# Fitting a minibinder to a DUF3718 protein

A tyrosine sits on a strand of our target, a bacterial DUF3718 domain-containing protein, and side chains from both a strand and a helix of a 67-residue minibinder gather around it.

Target sequence: MKVILFLVISGISNGSDEAFNYQLQKEYTDTKECVQASIIMRKVLRAEDNLQARETDVFAHCEISKEGLNAEEYSQESNKIRRLEKFYTTTKW

Starting binder: PTTTEITIRKRNGKTVTVRISPDKDVTVIDEDEDGDDRPMPIIIALAVLAAEGNERAAIALARRLRQ

Backbone model:
Amino acid sequence: MKVILFLVISGISNGSDEAFNYQLQKEYTDTKECVQASIIMRKVLRAEDNLQARETDVFAHCEISKEGLNAEEYSQESNKIRRLEKFYTTTKW
Amino acid sequence: PTTTEITIRKRNGKTVTVRISPDKDVTVIDEDEDGDDRPMPIIIALAVLAAEGNERAAIALARRLRQ
Repeated sequence: MKVILFLVISGISNGSDEAFNYQLQKEYTDTKECVQASIIMRKVLRAEDNLQARETDVFAHCEISKEGLNAEEYSQESNKIRRLEKFYTTTKW
Repeated sequence: PTTTEITIRKRNGKTVTVRISPDKDVTVIDEDEDGDDRPMPIIIALAVLAAEGNERAAIALARRLRQ
């Protein structure tokens, strides 16, 4: 099973005053690991001091690859992503 | 000791590769060749590796965030 972390970080560099947009995709085999990584990235990368930038926006989400899953399996794993995101967003960890 | 690479895509479609090696801290390879020494691709790469449990990356990330 493939789960893809999509990460997009944008903002304006304090050093160069230029706008930036960086994108990365990272493959995981475990949905929990992907969601945990996405939450860590949001927490670390959304602090403006951490990025030396202003007007920053951080997008980090996991998506299930449909490859090798039937519709019910895909729906169940997609729902798992939403439940895990809510859990880790509201729970100290 | 291994060398780790993370490739990051810009909106214009060009890439930045961050290479972390055991005998050097970090090398940035930017496809634009205008060679901006921006910390952002480095911070992103270190954060990804730290989230995956790379202790060296977590230490390097903490060091860079203190500047």

That tyrosine is the target's Y22. The binder's first strand makes backbone hydrogen bonds on either side of it, while its first helix lies across a largely hydrophobic target surface that includes I9, M41 and L51. All structures and binding outcomes here are computed, not measured. Each design mutates the binder's running best and is compared with it.

## K24G

K24, on the binder's third strand, has no lasting contact with the target. With glycine there, the design scores far below the start and has no reliably predicted binding mode. Contacts don't explain this, though flexible glycine may destabilize the strand.

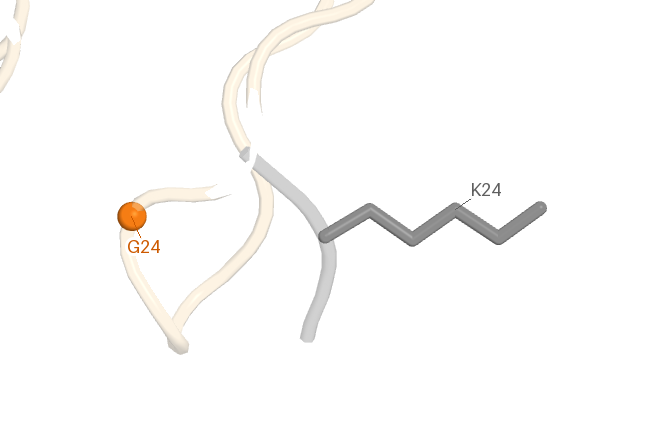
K24G is overlaid on the earlier pose, old side chain gray and new orange, with no target residue (blue in other close-ups) near enough to draw. Here and below, any dashes link polar atoms that lie close in one sampled model; a bond that most other predictions lack is treated as absent in the text.

## I43T

In the binder's first helix, I43 rests against the target's L51. Threonine scores far below the running best, and the binder's placement becomes uncertain. A smaller, more polar side chain probably makes a poor partner for leucine.

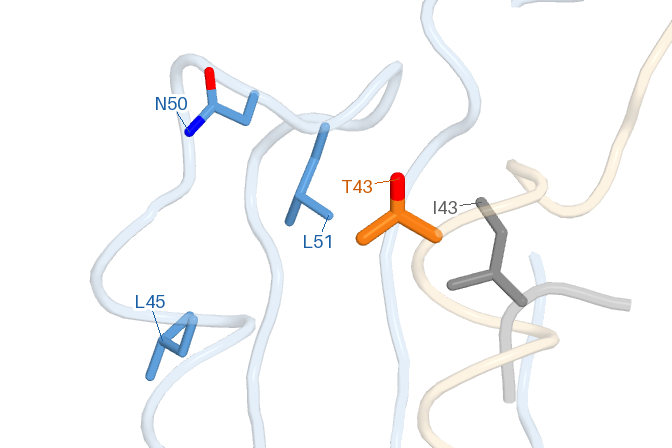
I43T is shown with target residues L45, N50 and L51.

## K10E, R11Y and E52A

The binder's K10 touches target Y22, its loop residue R11 shares a backbone hydrogen bond with target N21, and its helical E52 forms a salt bridge with target K26. Mutating all three scores far below the running best. No dependable complex emerges. Losing the salt bridge may matter, but the mutations cannot be separated.

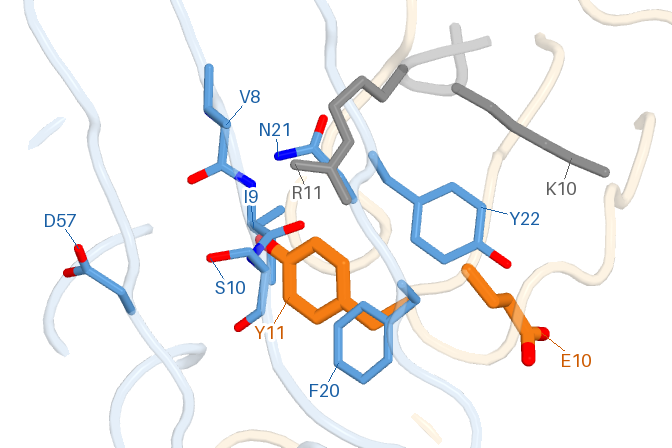
R11Y and K10E are overlaid on the earlier pose near target residues including F20, N21 and Y22.

## A51V

A51, in the binder's first helix, nestles against the target's helical A37 and I40. The valine design scores far below the running best, with no convincing bound arrangement. The two helices may approach too closely to admit a branched side chain.

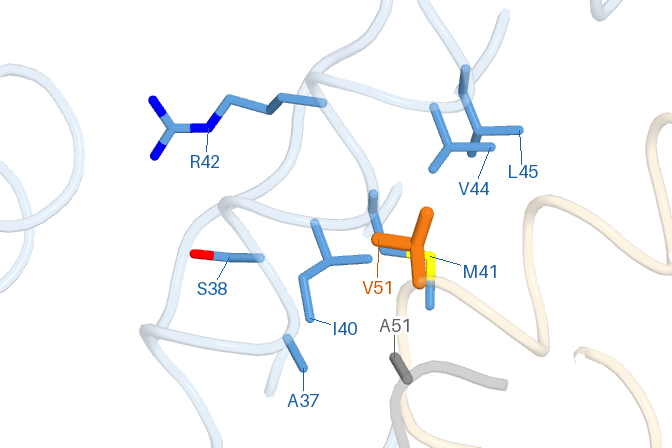
A51V is overlaid on the earlier pose beside target residues including A37, I40 and M41.

## I44W

From the same binder helix, I44 reaches the target's I9 and Y22. Tryptophan scores far below the running best and leaves the docking unresolved. Its double ring is probably too bulky for the space isoleucine fills.

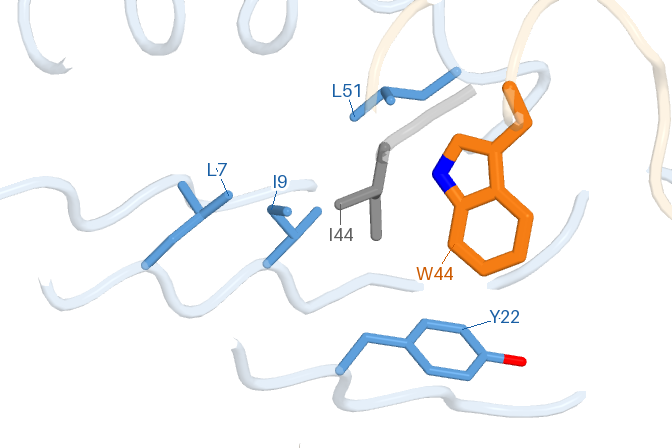
I44W is overlaid on the earlier pose among target residues L7, I9, Y22 and L51.

## A47G

The binder's helical A47 sets its methyl group against target M41. Trimming it to glycine gives a design that scores far below the running best and cannot be placed with confidence. Lost packing and a floppier helix are both plausible causes.

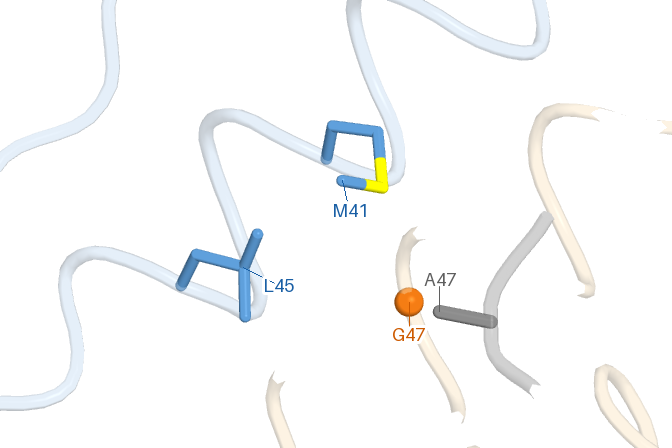
A47G appears beside the target's M41 and L45.

## I6M, I43E and R64F

On the binder's first strand, I6 grazes target L24. Binder I43 meets target L51, while R64, in the second helix, has no regular partner. The combination scores far below the running best, and its bound geometry is uncertain. A charge beside the target's leucine could be costly, as the threonine result also suggests, but the other mutations may contribute.

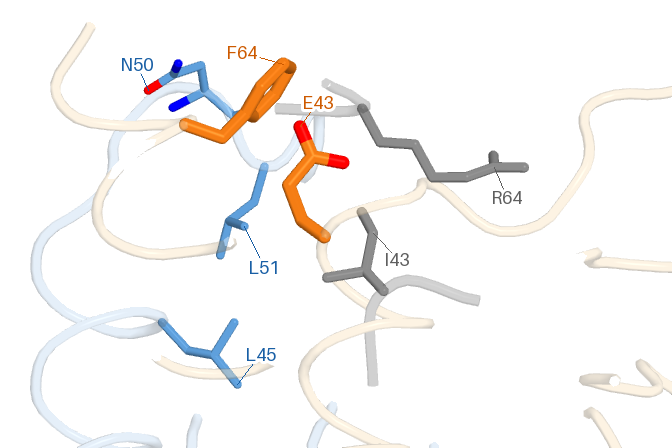
I43E and R64F are shown with target residues L45, N50 and L51.

## T2P, R11A and P39R

The binder's T2 lies in a loop without steady target contact, R11 bonds to the backbone of target N21, and P39, early in the first helix, brushes target Q52. This design scores far above the start and becomes the running best, carrying all three mutations forward.

Binder R39 now lies against target Q52 and hydrogen-bonds to the backbone of target N50. A11 keeps its backbone bond, which needs no long side chain, and P2 stays unengaged. Elsewhere, binder E52 gains packing and a hydrogen bond with target Y28. The added contacts plausibly help, though no single mutation can claim the credit.

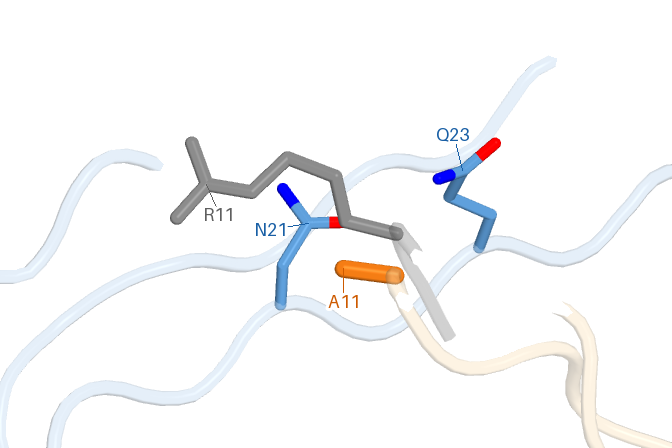
R11A appears with the target's N21 and Q23.

## K10R, D36W and E52L

Binder K10 leans on target Y22, the loop residue D36 sits near the like-charged target E18, and E52 engages target K26 and Y28. Together, the mutations score far below the running best, yielding no trustworthy complex. Leucine cannot make glutamate's polar bonds, a loss that may outweigh any relief of charge repulsion, although the other changes could also hurt.

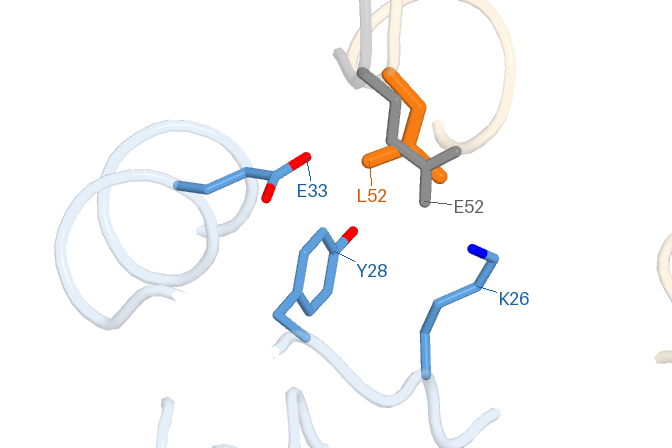
E52L is overlaid on the earlier pose near target residues K26, Y28 and E33.

## R39M, I43M and L65K

These binder residues all face one target loop: R39 meets its N50 and Q52, I43 its L51, and L65, from the second helix, its N50. The design scores below the running best.

M39 has no steady partner, M43 only skims target L45, and K65 hardly reaches target N50. Binder E52 gains packing against target K26, but binder A47 loses target M41. A looser hold on the loop is the likely cost.

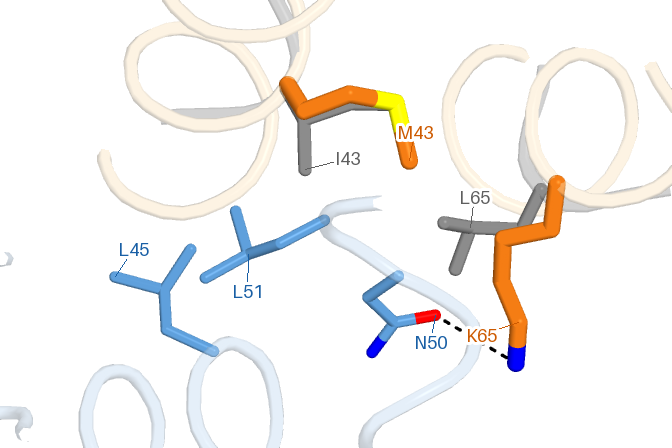
I43M and L65K are shown with the target's L45, N50 and L51.

## I6W, R39L and L65N

Binder I6 lightly touches target L24 and K26, while R39 and L65 both contact target N50. With all three replaced, the design scores far below the running best.

W6 settles against target L24, L39 meets target N50 without the hydrogen bond, and N65 brushes target A47, E48 and D49. Binder D37 gains a salt bridge to target R54 and binder I43 reaches target E48, but binder A47 loses target M41. The pattern suggests a shifted binder whose new contacts fail to replace the old ones.

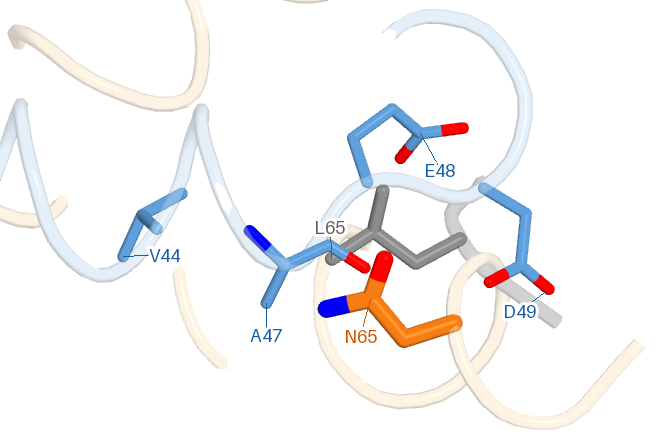
L65N is shown near target V44, A47, E48 and D49, with the old binder overlaid on the new pose.

## V48L

V48, in the binder's first helix, touches target L24, K26 and M41. Leucine scores about level with the running best and is not kept. It retains the latter two partners, while binder I8 picks up target L24, apparently an even trade.

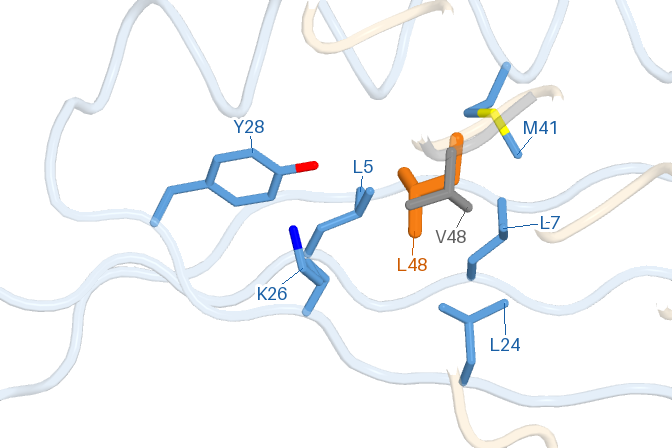
V48L sits among target residues including L24, K26 and M41.

## I8Y, A11T and L65Q

The binder's strand residue I8 contacts target Y22, A11 pairs with target N21, and L65 meets target N50. This trio scores far below the running best, and the prediction offers no firm placement. Crowding around the target's tyrosine is one possible cause, but no mutation is tested alone.

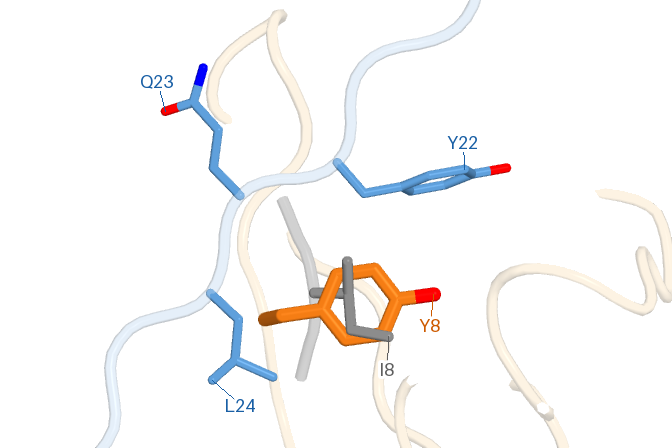
I8Y appears beside target residues Y22, Q23 and L24.

## A47T

Back in the first helix, binder A47 touches target M41. Threonine scores above the running best and is carried forward. It keeps that contact and also reaches target V44 and L45, while binder E52 adds packing against target K26. A slightly larger side chain seems to fill spare room along the target helix, consistent with glycine's poor showing here.

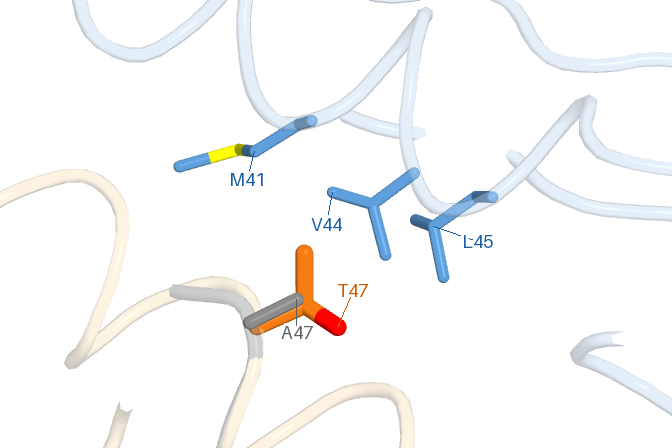
A47T is shown with the target's M41, V44 and L45.

## E52W

Binder E52 lies against target K26 and Y28, with a salt bridge to the lysine and a hydrogen bond to the tyrosine. Tryptophan scores far below the running best.

W52 keeps only the packing against the lysine. Binder I8 gains target L24, but binder R39, T47 and V48 lose their packing with target Q52, M41 and K26, respectively. This lone mutation suggests that bulk cannot substitute for glutamate's polar bonds.

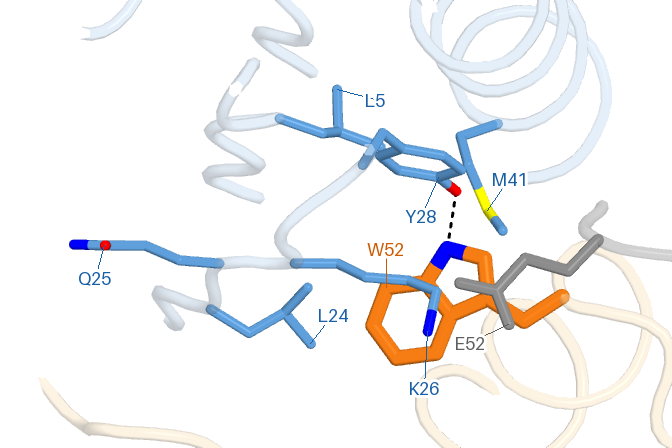
E52W appears among target residues including L24, K26 and Y28.

## I43V, A51F and E52R

Along the binder helix, I43 touches target L51, A51 now fits against target A37, I40 and M41, and E52 holds target K26 and Y28. The design scores far below the running best, without a credible docked structure. Phenylalanine may clash where valine already fares poorly, and arginine may repel the target's lysine, but their shares are unknown.

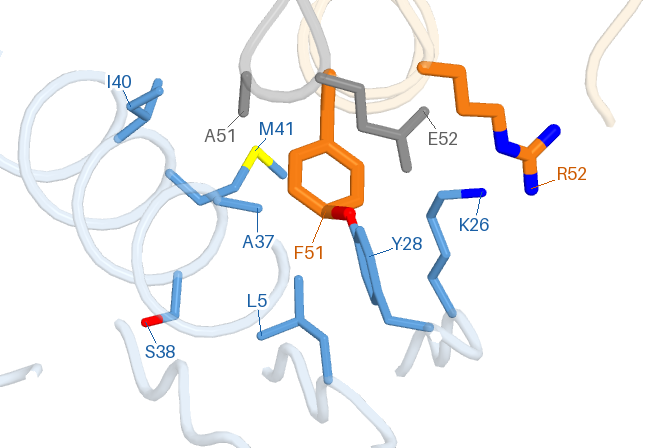
A51F and E52R are shown with target residues including K26, Y28, A37 and I40.

## E5D

E5, on the binder's first strand, makes no persistent target contact. Aspartate scores roughly even with the running best and is not adopted. It too stays unengaged, so the interface probably sees little difference.

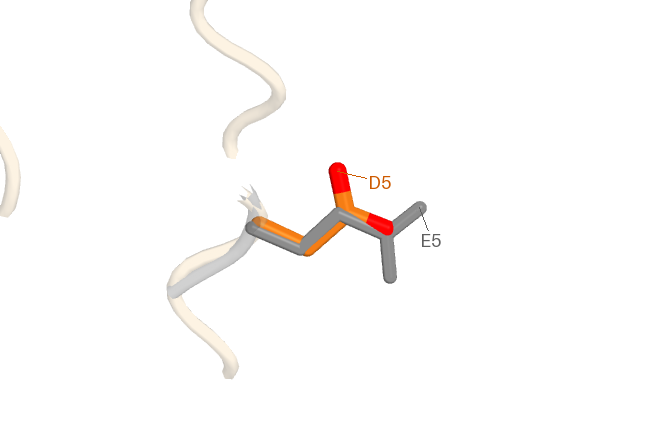
E5D is shown with no target residue close enough to draw.

## What this target wants

The best design overall carries T2P, R11A, P39R and A47T. It scores far above the start, and its interface is confidently predicted.

Final binder: PPTTEITIRKANGKTVTVRISPDKDVTVIDEDEDGDDRRMPIIIALTVLAAEGNERAAIALARRLRQ

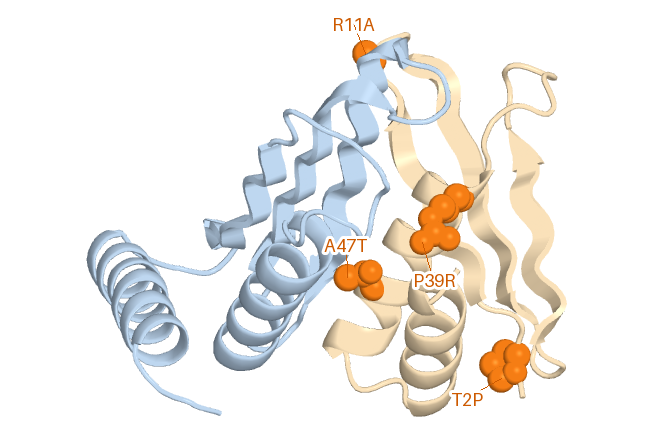
The final complex shows the target in pale blue and the binder in pale orange, with side chains changed from the start as orange spheres.

The predictions favor a binder that pairs its backbone at positions 9 and 11 with target Q23 and N21, and surrounds target Y22 with I8, K10, M40, P41 and I44. Along the binder's first helix, they favor carefully sized side chains: isoleucine at 43 and 44, threonine at 47, valine or leucine at 48, and alanine at 51.

At the edges, the modelled interface prefers glutamate at binder position 52 for target K26 and Y28. Binder R39 and L65 appear to suit the target's loop, though that evidence comes only from combined mutations. The predictions argue against polar residues at binder position 43, extra bulk at 44 or 51, losing the acid at 52, and glycine at 47 or even at 24, away from the interface.